# An antibody Fv against a Moritella pilin

The target was a pilin, a building block of bacterial surface filaments, from an unclassified Moritella. Its site was largely acidic, comprising a helix-to-loop stretch, a neighbouring helix and a second loop.

Target sequence: MSTIIKTSAILGMVVLGGVYFGKPAYESYQITKALTQPINFGETLLPQIDKLIADYDYFPTTEDIAKAGINSSKIPMVAYISSTGDTLNIEGQLKLVLINDGIAPELINQKVIFVKDSNGEWSCSMTVEEQYRPTNCSINPPQQPVYVG

Starting Fv: VH: DVQLQESGPSLVKPSQTLSLTCSVTGDSIDSGTWSWIRKFPGNRLEYMGYVTPLGHTYYNPSLKSRISITRDTSKNQYYLDLNSVTTEDTATYYCANRAKSYWGQGTLVTVSA VL: DIVLTQSPATLSVTPGNSVSLSCRASQSIKRYLHWYQQKSHESPRLLIKYASQRMSGIPSRFRGRGRGTRFRLSINSVETEDFGMYFCQQRYNGTFTFGGGTKLEIK

Here is the predicted structure of the unmutated complex.
């Protein structure tokens, strides 16, 4: 009986030892691959945002993009879209907020953030842990809002 | 094909409200940001304010207690009201699209007793 | 408040020569500076937005540059139609102001 108890404790340590060697590469790849959908969707929105900036002469607000029919209804993984614009500047951020359930834990409530800088250039960033970020969206998000309306 | 036209009185008495209309043709006021600008004698320009596609307004702080910008989307017009005018408000008033180079011709408003 | 100082106040030039107009901001406005032209008895016309973006239909002889606090409008080979007033305008962080203007006149 003591050997069985020690074997169960040793097997428990071996199983825990297997856990100490980190996540399977396949799970990490699947997390990164899942981000392709919201990134590609967000990229399709950028020309529409640029048209609104050209017409309005400011980075559109969340209310402005909603009036323009920009929403996440066709992309189940994205809970909502917000925009940090105000009526004063052409810089801003378009934020795709991921859902809080039914996706990998590493992605829950994370954000894909498209930033338009003072030079008029778009970049893709996200709050997801760096190890999971695709190469086309691997930078850290801005630490402060660019503009608040 | 976009045209802006200012209309309103050319003479206003001190202490009264100056009221101007900008009529827009060839574009919808819902699709742009629309401004009021004035030019004083001596060629000094002042940006007065704007209205956005959703009807949000900005007013120059120097005017904010006296200025109102409104719109009527059904008439495709937007408006300037400037309260409690003095002779220092004598200027040429322009309406303009903020993003594009579409300006009205301007209307001279003289404030005098 | 952001103050824009334009210099010179008047610039006399013979057609065919090139000129440079200066606009200085009292604090950084990044690239949020615009250039307008106003000829006698006409409405102002937007030439350049965001320091360097020429508006549609503006001749290539007009060139804007600068960022921060120092901005210039260059006119290569001035034509007779270019004479008039030139204003800079800033649209940075909650304020909209114009410079005092530069009069471009025939020498």
């Amino acid at each position: 009986m003591s050997t069985i108890i020690k074997t169960s404790a040793i097997l428990g340590m071996v199983v825990l030892g297997g856990v100490y060697f980190g996540k399977p590469a396949y799970e990490s790849y699947q997390i990164t691959k899942a981000l392709t959908q919201p990134i590609n969707f967000g990229e399709t929105l950028l020309p529409q945002i640029d048209k609104l900036i050209a017409d309005y002469d400011y980075f559109p607000t969340t209310e402005d993009i909603a009036k323009a029919g920009i929403n996440s209804s066709k992309i189940p993984m994205v809970a909502y879209i917000s925009s940090t614009g105000d009526t004063l500047n052409i810089e801003g951020q378009l934020k795709l907020v991921l859902i809080n359930d039914g996706i990998a834990p590493e992605l829950i409530n994370q954000k894909v953030i498209f930033v338009k800088d003072s030079n008029g250039e778009w970049s893709c960033s996200m709050t997801v842990e760096e190890q999971y970020r695709p190469t086309n969206c691997s930078i850290n998000p801005p630490q402060q809002p660019v503009y608040v309306g | 094909d976009v045209q802006l036209q200012e209309s309103g009185p050319s003479l206003v008495k001190p202490s009264q409200t100056l009221s101007l209309t900008c009529s827009v043709t060839g574009d919808s006021i819902d699709s742009g940001t629309w401004s009021w600008i004035r030019k004083f004698p001596g060629n000094r320009l002042e940006y007065m304010g704007y209205v956005t596609p959703l009807g949000h307004t900005y007013y120059n702080p120097s005017l904010k207690s006296r200025i109102s910008i409104t719109r009527d989307t059904s008439k495709n017009q937007y408006y300037l009201d400037l309260n409690s005018v003095t002779t220092e408000d004598t200027a040429t008033y322009y309406c303009a699209n903020r993003a594009k180079s579409y300006w009205g011709q301007g209307t001279l408003v003289t404030v005098s007793a | 408040d952001i103050v824009l100082t334009q210099s010179p106040a008047t610039l006399s030039v013979t057609p065919g020569n090139s000129v440079s107009l200066s606009c200085r901001a009292s604090q950084s406005i990044k690239r949020y500076l615009h250039w307008y032209q106003q000829k006698s008895h006409e409405s102002p016309r937007l030439l350049i937005k965001y320091a360097s973006q020429r508006m549609s239909g503006i001749p290539s002889r007009f060139r804007g540059r600068g960022r921060g606090t120092r901005f210039r409008l260059s006119i290569n080979s001035v034509e007779t139609e270019d004479f008039g007033m030139y204003f800079c305008q800033q649209r940075y962080n909650g304020t909209f102001t114009f410079g005092g203007g530069t009069k471009l006149e025939i020498k």

Residues were numbered sequentially along each chain, without an antibody numbering scheme. All structures and effects on binding were computed, and none was measured.

## The heavy-chain loops and the light-chain rim

The first mutant was heavy-chain Thr33→Arg/Tyr50→Gly/Ala99→Lys. Thr33 had hydrogen-bonded to the backbone of target Tyr56, Tyr50 had bonded to and rested on target Thr87, and Ala99 had lain against target Asp55 and Asp57. Predicted affinity fell sharply, and no reliable pose emerged. Positive charge might suit an acidic site, but these long side chains may have lacked room.

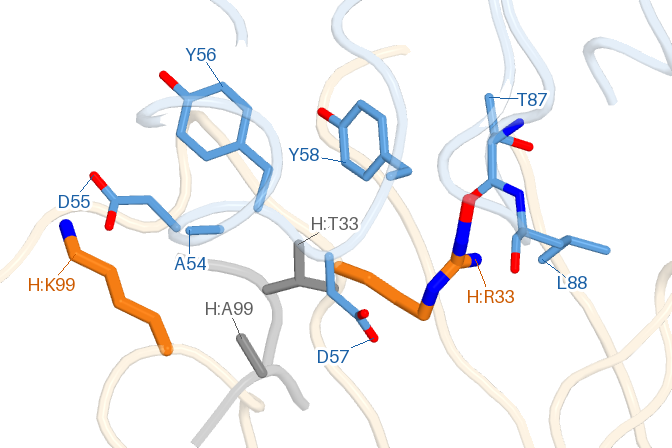
Heavy-chain Thr33→Arg/Ala99→Lys near target Asp55, Tyr56 and Asp57, with old side chains gray, new ones orange and target residues blue. Dashes in these pictures mark polar contacts in a single prediction; a bond that most other predictions lack is treated as absent in the text.

Heavy-chain Ser31→Thr came with light-chain Arg31→Lys/Asn93→Phe. The original residues had only grazed the target, at Asp55 and Tyr56, Ser118 and Asn119, and Asn89, respectively. The modelled interaction was essentially unchanged. The replacements were equally peripheral, and contacts gained and lost elsewhere may have cancelled out.

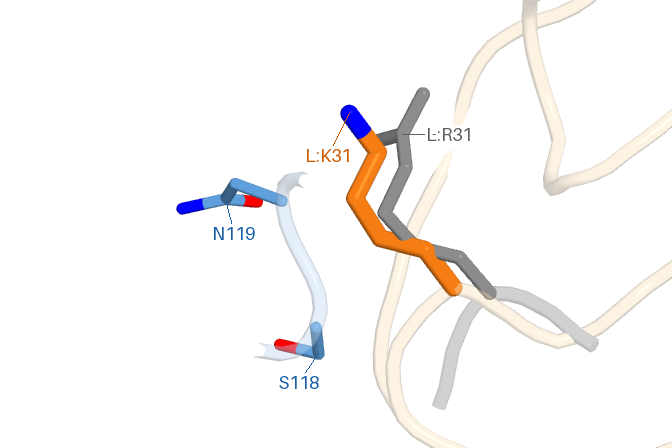
Light-chain Arg31→Lys beside target Ser118 and Asn119.

Next, heavy-chain Arg98→His was combined with light-chain Tyr32→Leu/Gly94→Lys. Arg98 had formed a salt bridge with target Asp57 and bonded to the backbones of Asp57 and Thr87. Tyr32 had touched target Ile90 and bonded to Glu91, while Gly94 had brushed target Leu88. Predicted affinity fell. His98 kept only a hydrogen bond to target Asp57, Leu32 lay against target Asn89, and Lys94 hardly reached the target. Lost polar contacts were a plausible cause, though no single mutation could be blamed.

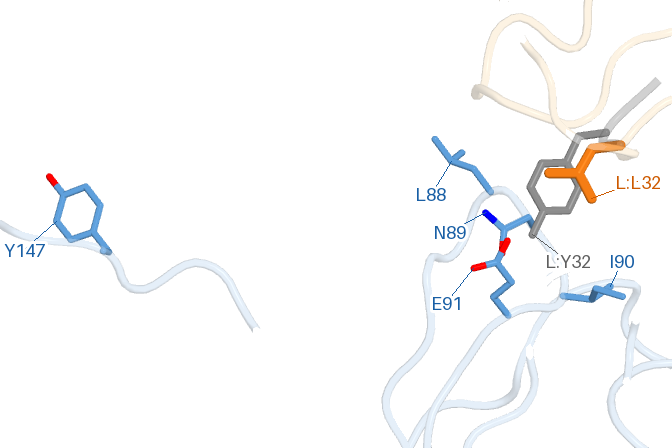
Light-chain Tyr32→Leu near target Asn89, Ile90 and Glu91.

Heavy-chain Thr33→Pro/Lys100→Arg replaced the partner of the target's Tyr56 backbone and a lysine paired with target Asp55. The modelled interaction weakened. Pro33 touched target Tyr56 but had no hydrogen to donate, and Arg100 only skimmed target Asp55. Either loss could have contributed.

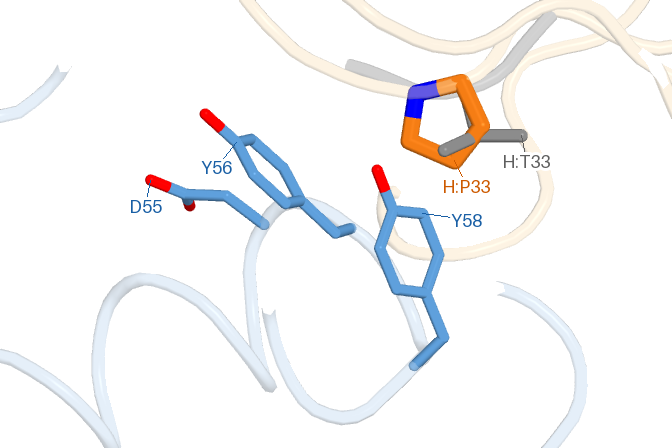
Heavy-chain Thr33→Pro with target Asp55, Tyr56 and Tyr58.

## Heavy-chain CDR2

Heavy-chain Tyr50→Ser removed the ring and hydroxyl that had engaged target Thr87. Predicted affinity rose, and this mutant became the running best. Ser50 made no lasting target contact. Elsewhere, light-chain Tyr32 gained contact with target Ser118, and heavy-chain Lys100 lost its salt bridge. These changes did not readily explain the gain.

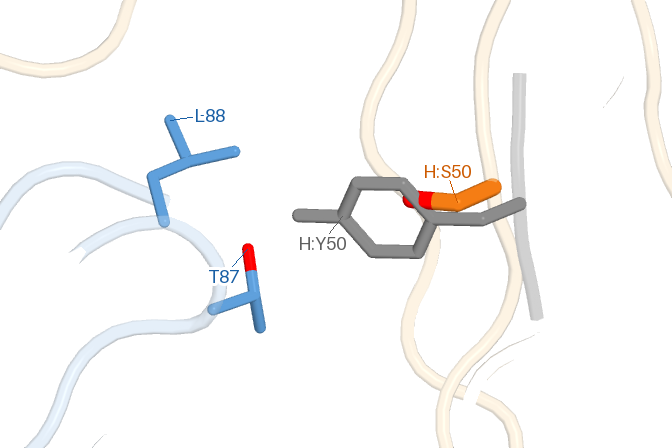
Heavy-chain Tyr50→Ser beside target Thr87 and Leu88.

On that background, heavy-chain Leu54→Phe altered a residue resting on the target helix at Glu63, Asp64 and Lys67. Predicted affinity held level, so the leucine stayed. Phenylalanine covered the same residues, suggesting that either hydrophobic side chain could lie along their aliphatic stems.

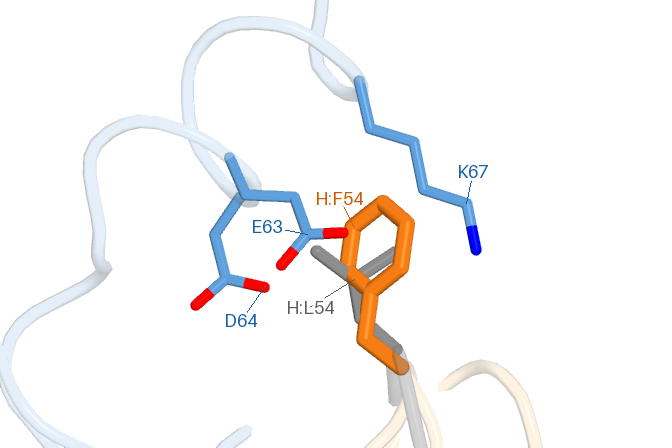
Heavy-chain Leu54→Phe against target Glu63, Asp64 and Lys67.

## The first and third loops of each chain

Heavy-chain Gly32→Trp/Thr33→Leu was joined by light-chain Arg31→Tyr. Gly32 had grazed target Asp55 and Tyr56, and Thr33 had bonded to the latter's backbone. Arg31 now bonded to the backbone of target Ser118 and touched Asn119. The modelled interaction became much weaker, with no dependable pose. Added bulk and lost hydrogen bonds were both possible causes.

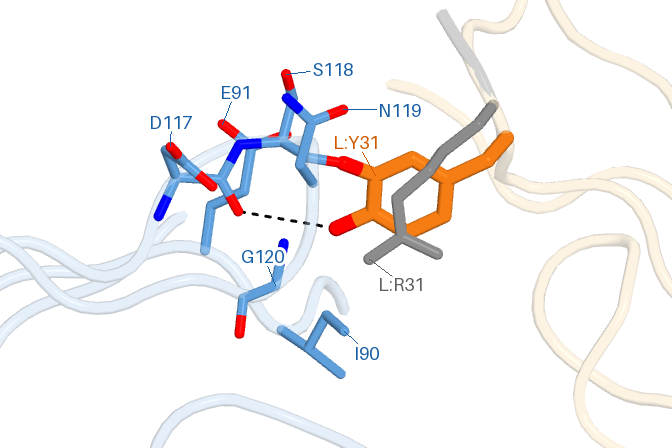
Light-chain Arg31→Tyr near target Ser118 and Asn119.

Light-chain Gly94→Leu added a side chain where glycine had scarcely met target Leu88 and Val148. Predicted affinity stayed about the same, and the mutation was set aside. Leu94 did settle against target Leu88, but heavy-chain Tyr58 lost contact with that residue, so one contact may simply have replaced another.

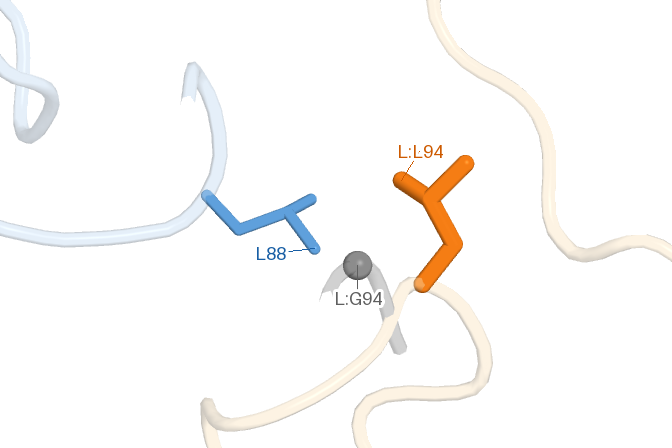
Light-chain Gly94→Leu beside target Leu88, with the old binder laid onto the new pose.

Heavy-chain Thr33→Val exchanged the hydroxyl at the target's Tyr56 backbone for a methyl group of similar size. Predicted affinity fell. Val33 touched target Tyr56 and Tyr58 without a hydrogen bond, and heavy-chain Arg98 lost its salt bridge to target Asp57. Because the shape had changed so little, the result pointed to the hydroxyl itself.

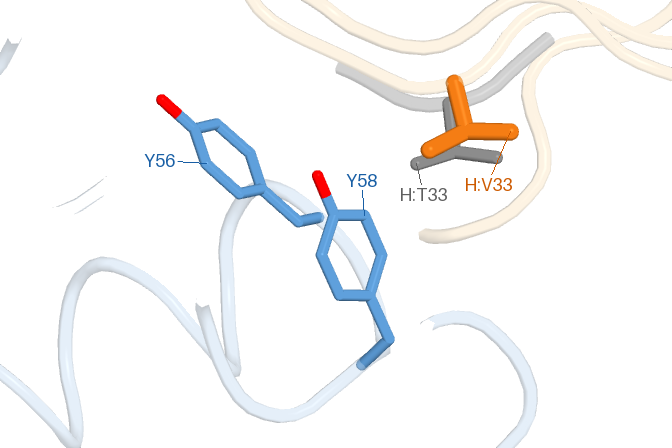
Heavy-chain Thr33→Val with target Tyr56 and Tyr58.

Heavy-chain Thr33→Asn, together with light-chain Arg31→Gly, replaced the residues bonded to the backbones of target Tyr56 and Ser118. The modelled interaction weakened greatly. Asn33 touched target Tyr56 without bonding to it, Gly31 made no stable contact, and heavy-chain Arg98 lost its bonds to the target backbone. Polarity alone apparently could not reproduce threonine's geometry, although the missing light-chain arginine may also have mattered.

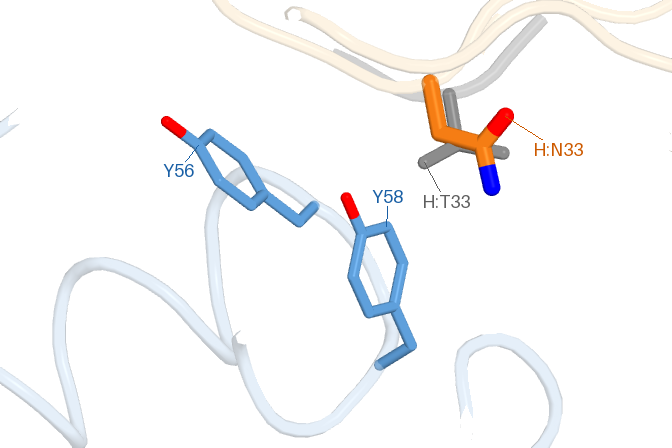
Heavy-chain Thr33→Asn with target Tyr56 and Tyr58.

## The borders of the site

Heavy-chain Gly32→Phe/His56→Arg was paired with light-chain Gly94→Lys. Heavy-chain Gly32 had lain at the fringe of target Asp55 and Tyr56, and His56 had hydrogen-bonded to target Glu63. Light-chain Gly94 had brushed target Leu88 and Val148. Predicted affinity rose, and all three mutations entered the running best. Phe32 rested on target Asp55, while Arg56 only grazed target Thr61. Lys94 lay along target Leu88 and bonded to the backbone of Gly149. Filling space beside the glycines may have helped, but the credit could not be divided, and Lys94 had appeared earlier in a mutant predicted to be weaker.

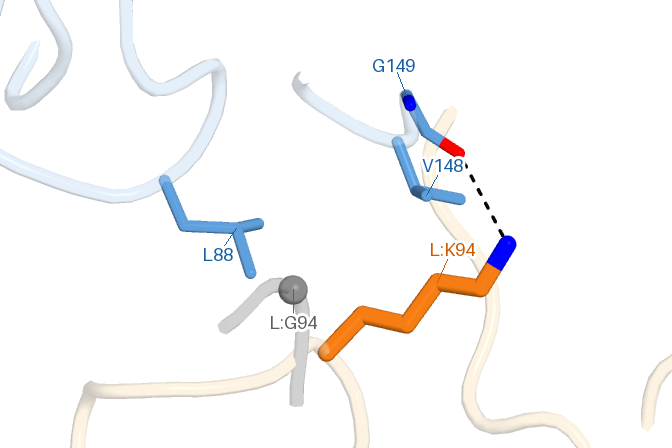
Light-chain Gly94→Lys near target Leu88, Val148 and Gly149, with the old binder laid onto the new pose.

Heavy-chain Ser50→Tyr, a reversion, came with light-chain Tyr32→His. Ser50 had made no lasting contact, whereas Tyr32 had touched target Asn89, Glu91 and Ser118 and bonded to Glu91. The modelled interaction grew stronger, giving a new running best. Heavy-chain Tyr50 regained its hold on target Thr87, and the smaller His32 kept the bond to target Glu91. Light-chain Lys94 also reached the backbone of target Asp86. Since removing this heavy-chain tyrosine had helped before, its value may have depended on its neighbours, or the histidine may have supplied the gain.

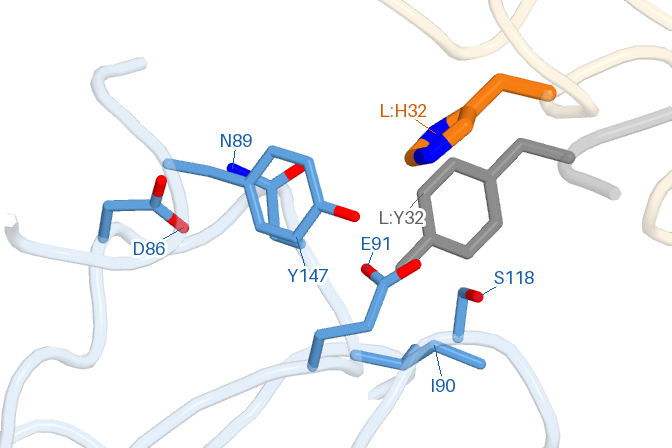
Light-chain Tyr32→His near target Asn89, Glu91 and Ser118.

## The heavy chain at target Asp55 to Tyr58

Heavy-chain Thr33→Leu was then made alone, at the residue still bonded to the backbone of target Tyr56. Predicted affinity fell steeply. Leu33 lay against target Tyr58, which heavy-chain Thr52 no longer touched. Leucine probably combined the loss of the hydroxyl with crowding of a neighbour.

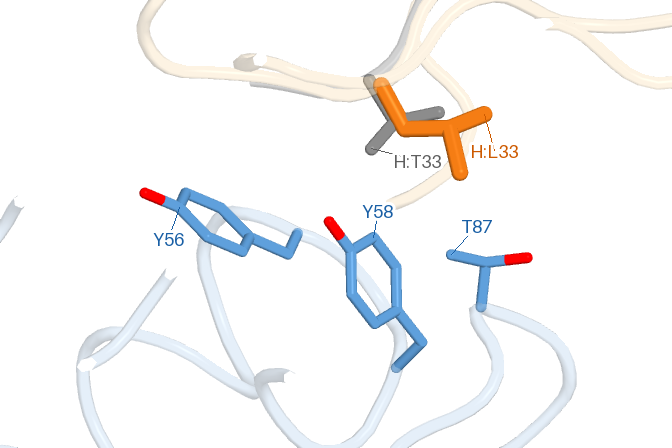
Heavy-chain Thr33→Leu among target Tyr56, Tyr58 and Thr87.

Heavy-chain Ala99→Tyr enlarged a residue that sat against target Asp57. The modelled interaction became far weaker, and no trustworthy pose was found. Like the earlier result involving lysine here, this suggested little room for a large side chain.

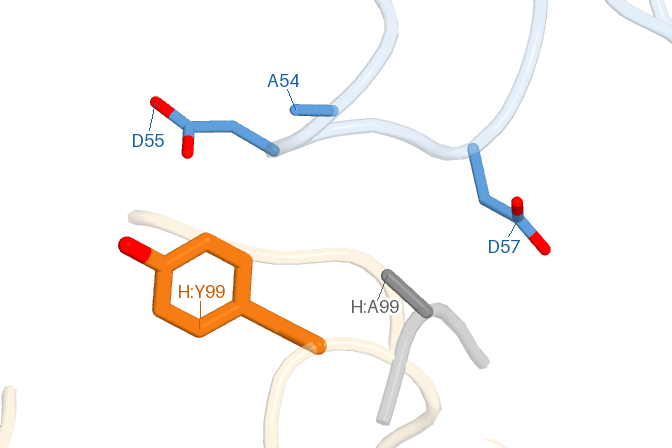
Heavy-chain Ala99→Tyr near target Ala54, Asp55 and Asp57.

In heavy-chain Ser31→Val/Thr33→His/Thr52→Gly, Ser31 had been marginal to the interface, Thr33 had held the backbone of target Tyr56, and Thr52 had touched target Tyr58 and Thr87. Predicted affinity dropped heavily, again without a reliable pose. Losing Thr33 was a likely contributor, though the other mutations were not tested separately.

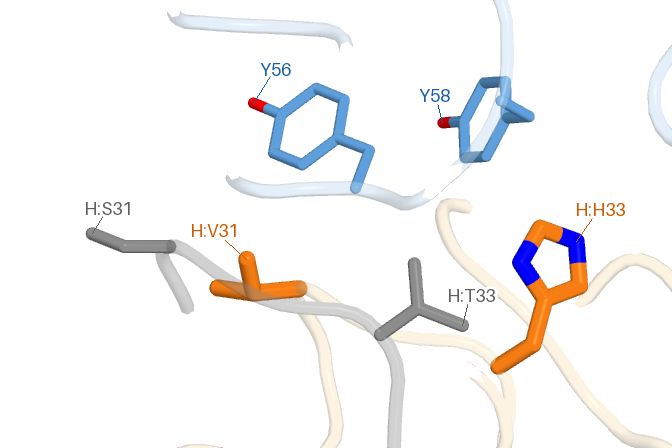
Heavy-chain Ser31→Val/Thr33→His near target Tyr56 and Tyr58.

## The interface as a whole

The best design overall carried heavy-chain Gly32→Phe/His56→Arg and light-chain Tyr32→His/Gly94→Lys. Its predicted affinity was far above that of the starting Fv, and its interface was modelled with confidence. In this complex, heavy-chain Arg56 formed a salt bridge with target Glu63, and light-chain Lys94 also bonded to target Thr87.

Final Fv: VH: DVQLQESGPSLVKPSQTLSLTCSVTGDSIDSFTWSWIRKFPGNRLEYMGYVTPLGRTYYNPSLKSRISITRDTSKNQYYLDLNSVTTEDTATYYCANRAKSYWGQGTLVTVSA VL: DIVLTQSPATLSVTPGNSVSLSCRASQSIKRHLHWYQQKSHESPRLLIKYASQRMSGIPSRFRGRGRGTRFRLSINSVETEDFGMYFCQQRYNKTFTFGGGTKLEIK

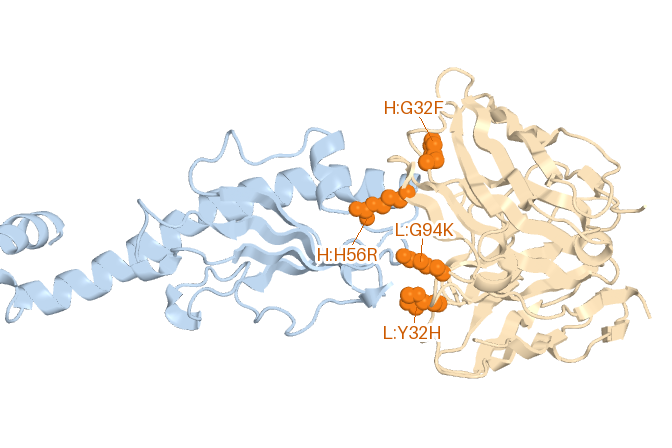
The whole final complex, with the target pale blue, the binder pale orange and side chains differing from the start as orange spheres.

The predictions favored a compact centre, with heavy-chain Thr33 offering a hydroxyl to the backbone of target Tyr56 and a small heavy-chain Ala99 against target Asp57. That aspartate was paired with heavy-chain Arg98 and light-chain Arg91.

Around this centre, the favored design placed heavy-chain Phe32 on target Asp55, a hydrophobic heavy-chain residue 54 on the helix, and heavy-chain Arg56 at target Glu63. The target's second loop took hydrogen bonds from heavy-chain Tyr50 and light-chain His32 and Lys94, while light-chain Phe96 and Tyr50 covered target Leu88 and Ile90. Most of these preferences came from combined mutations or untested positions, and heavy-chain position 50 appeared to depend on context.

The predictions argued most clearly against replacing heavy-chain Thr33 or enlarging heavy-chain Ala99, and more tentatively against giving up the polar contacts to target Asp57 and Glu91.